The target is FYVE, RhoGEF and PH domain-containing protein 5-like isoform X1 from Notothenia coriiceps, possibly a single domain of it.

Target sequence: MSITQVTVTEEGSISGALQRSKKTKRNWKKLWFLLRDKVLYTYRVQEEKVASESLPLLGFTVKLPEKQWGEEEANVFQLYHKNTLYYSFRAEDTYTAERWVNAMEEATVL

Starting minibinder sequence: EAEEFLYKFKVDDEDDYEEAMAFAFELAEEIEEENPGKEVSYFMFYDEDENTFEFKVLVYDEDEEENQ

A model of the two together, with the target as the first chain:
């Protein structure tokens, strides 16, 4: 039984599971993310102590997908750098998606 | 055992930052294409105090996990 599902870091960071796909491939992979100090850390599983990726969000744009993604993809949000889509994320529900979008948007600027 | 690649860019303006980020993602794609089946970790950091963009790549020799 996990005891960490309500762990919140002291700086207002957000963490949790999201599905991620590169660009629009819809090859969703469930990963654990931590957004802290405007850096998005990626872990292969929640139990890992060492991140496998880090990405500073400064300069990215958070966008919601175009309507062609359909209603069931309402929990999807995307990271663009300039005119290039790099990642798509899918949350388990709308509240989770909105929390991540708000947090990531805040991290995209200094 | 992992091979480590480290890149560090001094960033004087937004154009420098954008170039470093684009370079990092282009390199990441190239590394993945050249290392099919290997696990690759990417670490990008921007240090606003030092105005530096750092990009580290670890390529692991874990090609046995596809043995299913």
């Amino acid at each position: 039984m996990s005891i960490t599902q309500v762990t919140v870091t002291e700086e207002g960071s957000i963490s949790g599971a999201l599905q991620r796909s590169k660009k629009t491939k819809r090859n969703w992979k469930k990963l654990w993310f931590l957004l802290r100090d405007k850096v998005l850390y990626t872990y292969r599983v929640q139990e890992e102590k060492v991140a496998s990726e880090s990405l500073p969000l400064l300069g990215f744009t958070v966008k919601l997908p175009e309507k062609q993604w359909g209603e069931e993809e309402a929990n999807v949000f995307q990271l663009y750098h300039k005119n290039t889509l790099y990642y798509s994320f899918r949350a388990e529900d709308t509240y989770t998606a909105e929390r991540w979008v708000n947090a990531m948007e805040e991290a995209t600027v200094l | 055992e992992a091979e480590e690649f480290l890149y560090k860019f001094k960033v004087d303006d937004e154009d420098d930052y954008e170039e470093a980020m684009a370079f990092a993602f282009e390199l990441a794609e190239e590394i993945e294409e050249e290392n099919p089946g290997k696990e690759v970790s990417y670490f990008m950091f921007y240090d606003e105090d030092e105005n530096t963009f750092e990009f580290k790549v670890l390529v692991y020799d874990e090609d046995e996990e596809e043995n299913q």

Every structure and binding effect described here is computed, and none has been measured.

The first variant makes two edits, E32A and F45G, in the parent sequence, meaning the best design so far. Binder Glu32, in the first helix, forms a salt bridge with target Lys22, while binder Phe45, in the second strand, rests against target Tyr41 and Ser54. Predicted binding affinity following these edits turns out much lower. Ala32 makes no lasting contact, Gly45 only grazes target Pro56, and binder Tyr17 and Tyr46 stop packing against target Leu58. Losing a charge pair could hurt, as could putting flexible glycine in a strand, but we cannot separate the two effects.

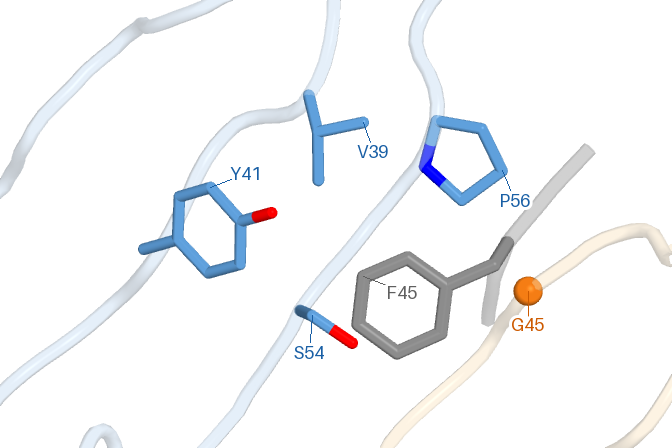
F45G near target Val39, Tyr41, Ser54 and Pro56, with the old side chain in gray, the new one in orange and target residues in blue. The close-ups each come from a single predicted structure, whose polar contacts are dashed; only those that persist from model to model count as bonds in the text.

F45Q alone replaces the ring that lies against target Tyr41 and Ser54 with a polar amide. If this edit is made, binding is predicted to be poorer. Gln45 only brushes target Pro56. Elsewhere, binder Tyr42 loses its backbone hydrogen bond with target Ser52, and binder Glu18 and Glu39 no longer pack against target His81 and Arg44, respectively. The ring may help seat the binder's strand in a way glutamine cannot.

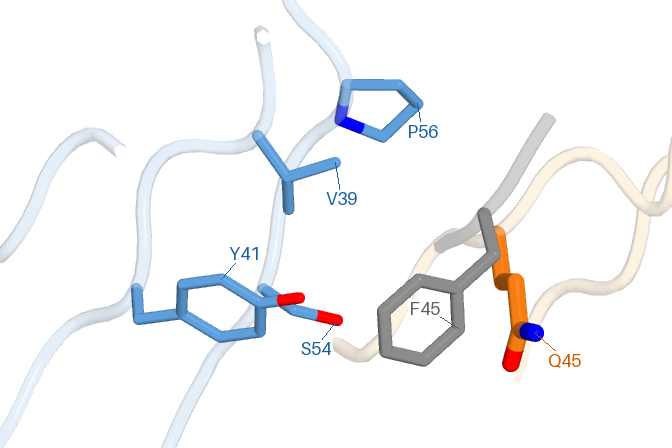
F45Q beside target Val39, Tyr41, Ser54 and Pro56.

F45E puts a negative charge in place of the same ring on target Tyr41 and Ser54. With this edit present, the binder's hold is expected to loosen. Glu45 also makes just a glancing contact with target Pro56, and binder Glu39 again loses its packing on target Arg44. Since the neutral and charged replacements both fall short, the missing ring is a likelier cause than the charge.

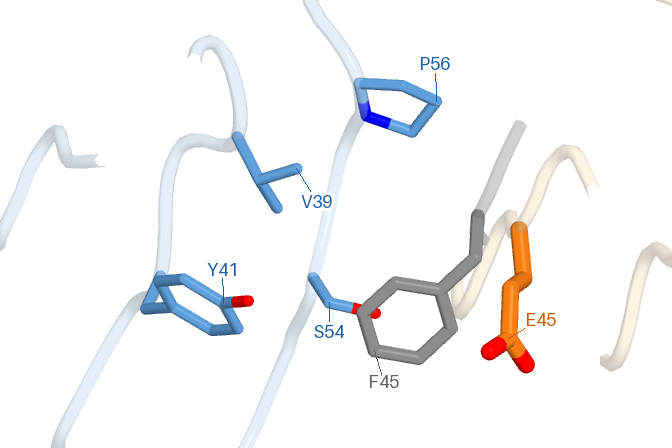
F45E beside target Val39, Tyr41, Ser54 and Pro56.

Y17F removes the hydroxyl from binder Tyr17, a helix residue that packs against target Leu58 and hydrogen bonds to its backbone. Computed affinity following this edit is far lower. The binder can no longer be placed on the target with confidence, so there are no new contacts to read. Because only the hydroxyl differs, we can infer that its hydrogen bond helps anchor the helix.

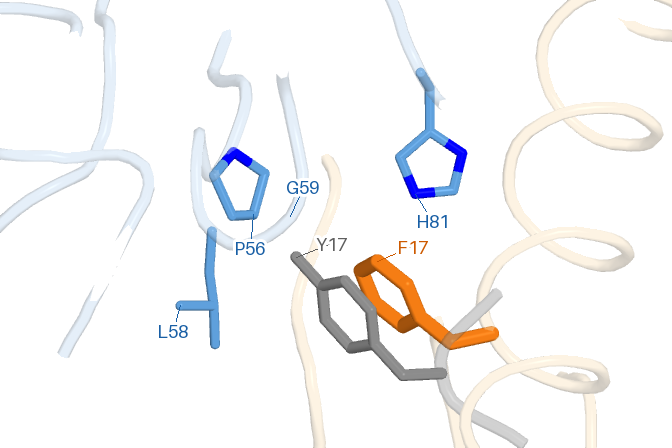
Y17F near target Pro56, Leu58, Gly59 and His81.

The next variant combines Y42L with F45E. Binder Tyr42 pairs its backbone with target Ser52 and Ser54 and lays its side chain on Glu53, while binder Phe45 touches target Tyr41 and Ser54. If both edits are made, the prediction is for poorer binding. Leu42 keeps only the backbone bond with Ser54, and Glu45 finds no stable partner. Binder Glu32 gains packing on target Lys22, but binder Glu39 loses both its packing and its salt bridge with target Arg44. F45E is unfavorable by itself, so the share due to Y42L is uncertain.

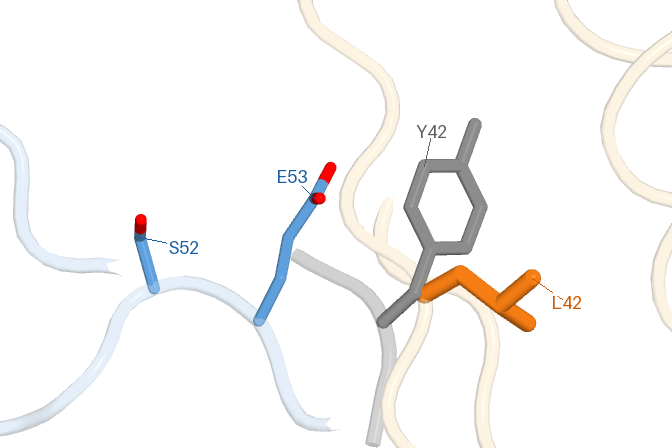
Y42L beside target Ser52 and Glu53.

Now consider F25L together with F43L. Binder Phe25, in the helix, sits against target Leu55, Phe60, Tyr86 and Tyr87, and binder Phe43, in the strand, covers target Ala51, Ser52 and Glu53. Provided both edits are present, the modelled hold on the target tightens, and this variant becomes the parent sequence. Leu25 touches target Phe60, His81 and Tyr86, and Leu43 touches only Glu53. Along the helix, binder Met21 gains packing on target Pro56, Glu26 a hydrogen bond to target Tyr86, and Glu29 packing on target Lys23, though Glu18 stops packing on target His81.

Smaller hydrophobic side chains may let the binder settle more comfortably, but neither edit can take the credit alone. Notice also that binder Phe45 now leaves target Tyr41 and Ser54, so those particular contacts cannot be essential. Its ring may matter more for supporting the binder's own strand.

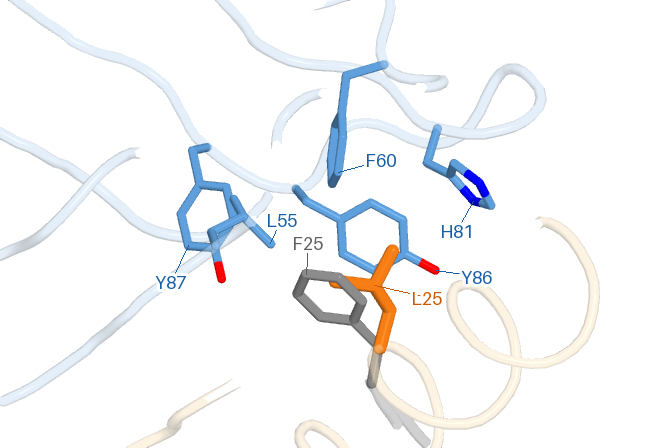
F25L among target Leu55, Phe60, His81, Tyr86 and Tyr87.

M21Q changes binder Met21, which reaches from the helix to target Leu55, Pro56, Phe60 and His81. Binding affinity following this edit is predicted to be much lower. Gln21 still packs against Phe60 and His81, and it hydrogen bonds to His81 and to the backbone of target Pro56 and Leu58. However, the packing on Leu55 and Pro56 is gone, as is the bond from binder Glu26 to target Tyr86. Burying an amide means stripping away its water, and the new hydrogen bonds probably fail to repay that cost in a largely hydrophobic patch.

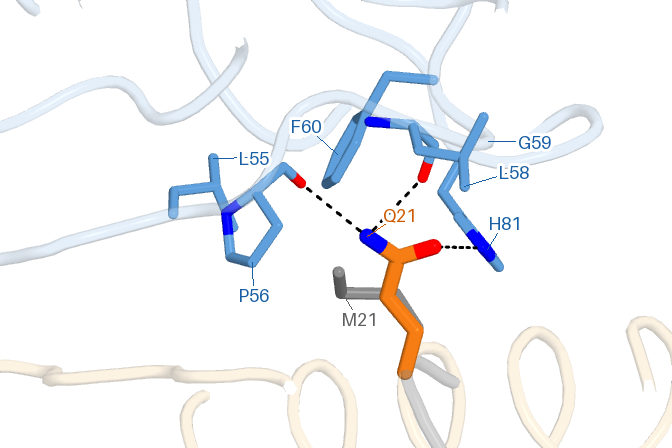
M21Q among target Leu55, Pro56, Leu58, Phe60 and His81.

E32D shortens binder Glu32, the salt bridge partner of target Lys22, by one methylene group. If it is made, binding is expected to be better, and the edit joins the parent sequence. Asp32 keeps the salt bridge, while binder Glu26 loses its hydrogen bond to target Tyr86. The contacts do not explain the gain, although a shorter acid might give up less freedom of motion when it pairs with lysine.

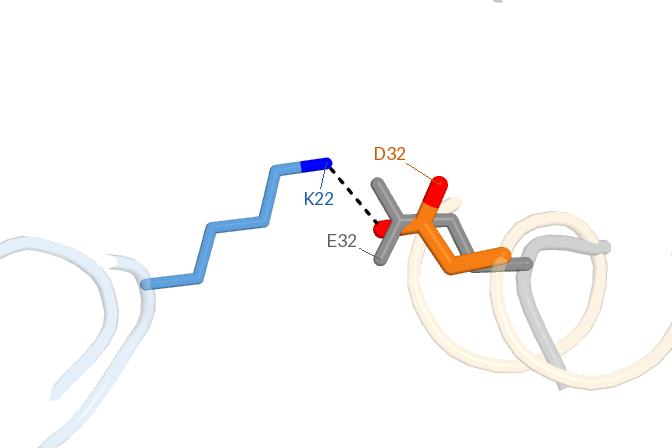
E32D beside target Lys22.

D32Y exchanges the acid paired with target Lys22 for a large, neutral ring. With this edit present, the binder's hold is predicted to loosen greatly. Tyr32 packs against Lys22 but cannot form a salt bridge, and binder Glu39 loses its packing on target Arg44. Contact with the lysine appears to be a poor substitute for matching its charge.

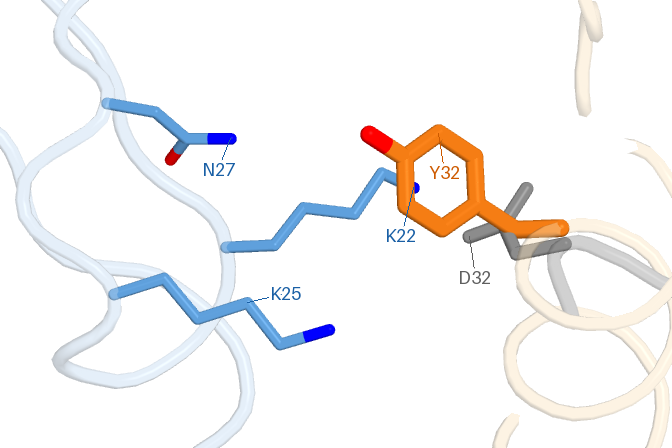
D32Y near target Lys22, Lys25 and Asn27.

D32P puts proline in place of the same partner of target Lys22. Modelled affinity following this edit comes out lower. Pro32 hardly reaches the lysine, and the packing of binder Glu39 on target Arg44 is again lost. Proline can disturb a helix, but the missing negative charge is the explanation it shares with the alanine and tyrosine variants.

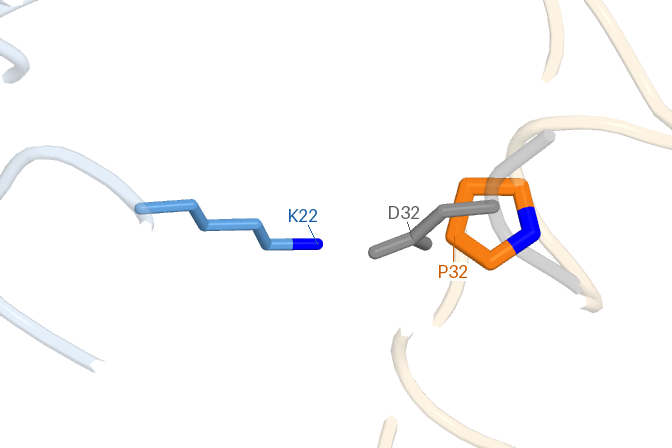
D32P beside target Lys22.

Another variant pairs L25Y with E48G. Binder Leu25 lies against target Phe60, His81 and Tyr86, whereas binder Glu48, in a loop, only skims target Leu110. If these edits are made, predicted binding is far poorer. No reliable bound arrangement emerges. Tyrosine may be too bulky and polar for the site at position 25, or glycine may make the loop too mobile, and this variant cannot tell us which.

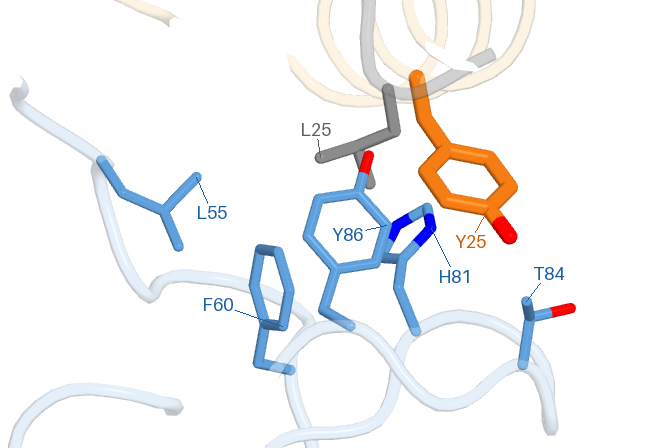
L25Y among target Leu55, Phe60, His81, Thr84 and Tyr86.

V40D alters binder Val40, a strand residue with no consistent target contact. Provided this edit is present, the computed hold on the target loosens. Asp40 makes marginal contact with target Arg44, and binder Glu39 gains a salt bridge with target Lys29. These contacts do not account for the decline. Valine suits a strand much better than aspartate does, so the cost may lie in the binder's own fold.

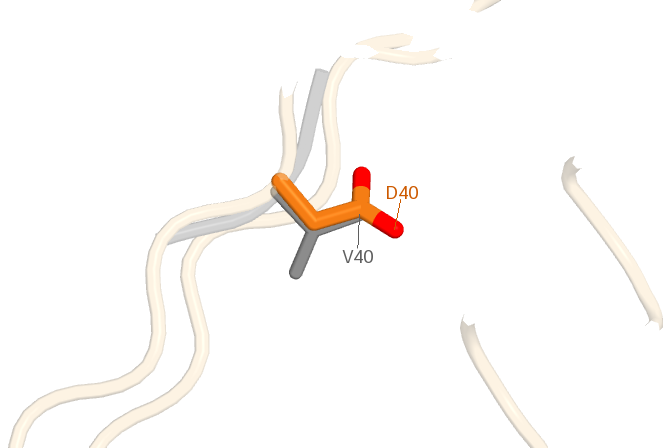
V40D, with no target residue near enough to be drawn.

M44A trims binder Met44, whose backbone hydrogen bonds with target Ser54 and whose side chain touches target Leu55 and Pro56. Predicted affinity following this edit is essentially unchanged, and the parent sequence keeps its methionine. Ala44 retains the bonds to Ser54 and the packing on Pro56, giving up only Leu55. This position seems to contribute mainly through its backbone.

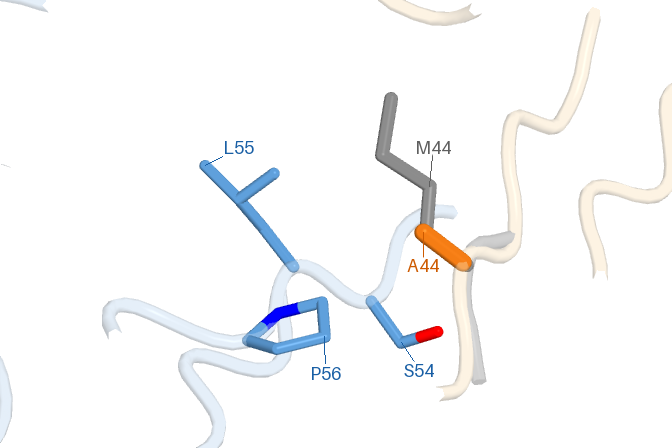
M44A beside target Ser54, Leu55 and Pro56.

L43A trims the neighboring binder Leu43, which rests on target Glu53. If this edit is made, binding is expected to be much poorer. Ala43 leaves Glu53 and only grazes target Ser54. Both phenylalanine and leucine can cover part of the target's strand from here, so a sizable hydrophobic side chain is probably needed, perhaps also to support the binder's fold.

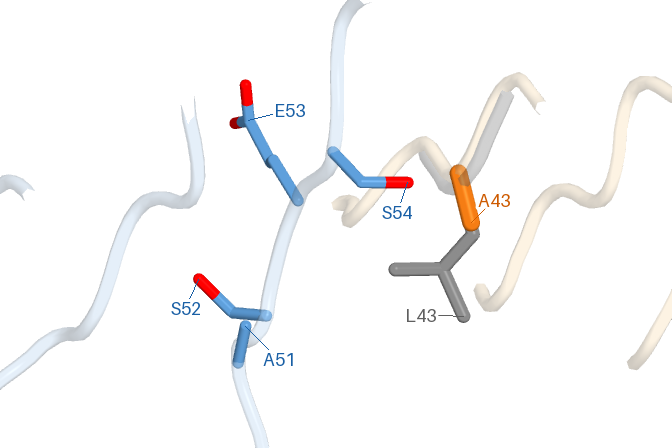
L43A beside target Ala51, Ser52, Glu53 and Ser54.

L25H places a polar ring where binder Leu25 meets target Phe60, His81 and Tyr86. With this edit present, the binder's hold is predicted to weaken. His25 keeps only Tyr86. Binder Glu18 regains packing on target His81, and binder Met21 now packs against Tyr86 and hydrogen bonds to it through its own backbone. These additions apparently do not make up for lost hydrophobic contact with Phe60, which leucine and phenylalanine both provide.

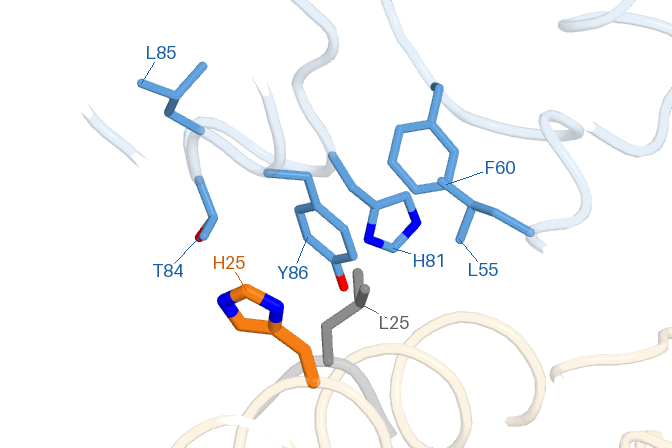
L25H among target Leu55, Phe60, His81, Thr84, Leu85 and Tyr86.

E48D shortens binder Glu48, the loop residue that skims target Leu110. Computed affinity following this edit turns out about the same, and the edit is not carried forward. Asp48 has no persistent target contact, which suggests that the light touch on Leu110 adds little.

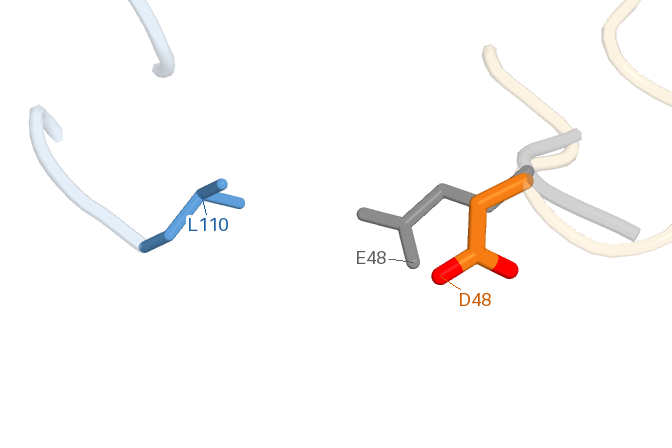
E48D near target Leu110.

A28E adds an acid at binder Ala28, a helix position with no stable target contact. If this edit is made, binding is predicted to be better, and the parent sequence takes it up. Glu28 forms a salt bridge with target Lys22 and a hydrogen bond to target Tyr87, and binder Leu25 now packs against Tyr87 too. Glu28 also lies close to target Glu53, but the new attractions appear to outweigh the repulsion between like charges.

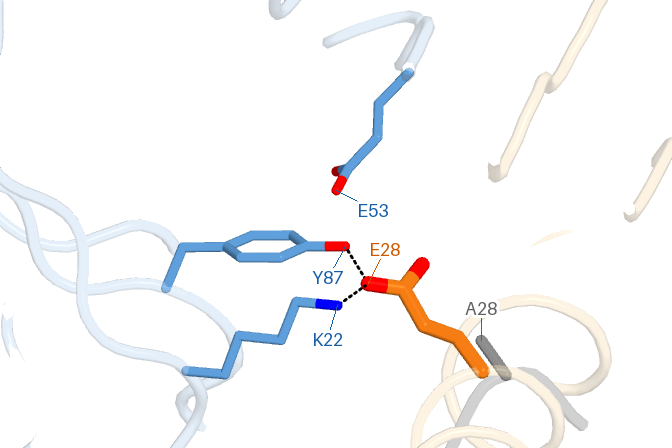
A28E among target Lys22, Glu53 and Tyr87.

That variant is the best design overall. It carries F25L, A28E, E32D and F43L, has a confidently modelled interface, and is predicted to bind far better than the starting minibinder.

Final sequence: EAEEFLYKFKVDDEDDYEEAMAFALELEEEIDEENPGKEVSYLMFYDEDENTFEFKVLVYDEDEEENQ

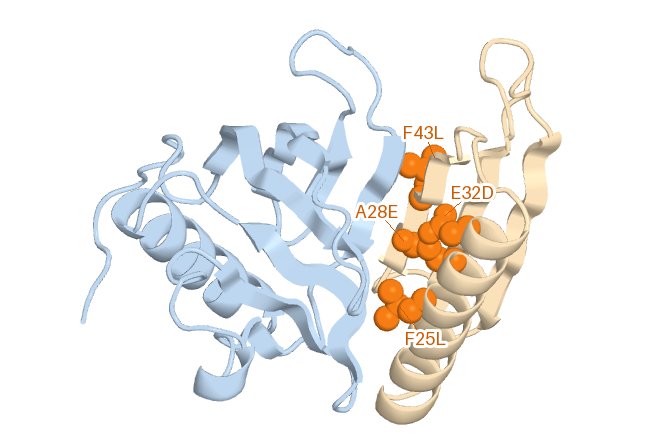
The whole final complex, with the target in pale blue, the binder in pale orange and side chains that differ from the start as orange spheres.

The predictions favor a binder that lays a helix across the target's hydrophobic patch and pairs a strand with target Ser52 to Ser54. On the helix, they favor tyrosine at position 17 for its hydrogen bond to the Leu58 backbone, and nonpolar side chains at 21 and 25, best seen as methionine and leucine, against target Leu55, Pro56, Phe60, His81, Tyr86 and Tyr87. Around this patch they favor acids, especially binder Glu28 and Asp32 facing target Lys22. The final model also pairs binder Glu18, Glu29 and Glu39 with target Lys82, Lys23 and Arg44, respectively, though these are not tested by edits.

On the binder's strand, the predictions favor intact backbone pairing at positions 42 and 44, a substantial hydrophobic residue such as leucine at 43, and keeping Val40 and Phe45. Alanine is tolerated at 44, as is aspartate at loop position 48. They disfavor removing the hydroxyl at 17, placing polar side chains at 21, 25, 40 or 45, losing the negative charge at 32, and shrinking 43 to alanine.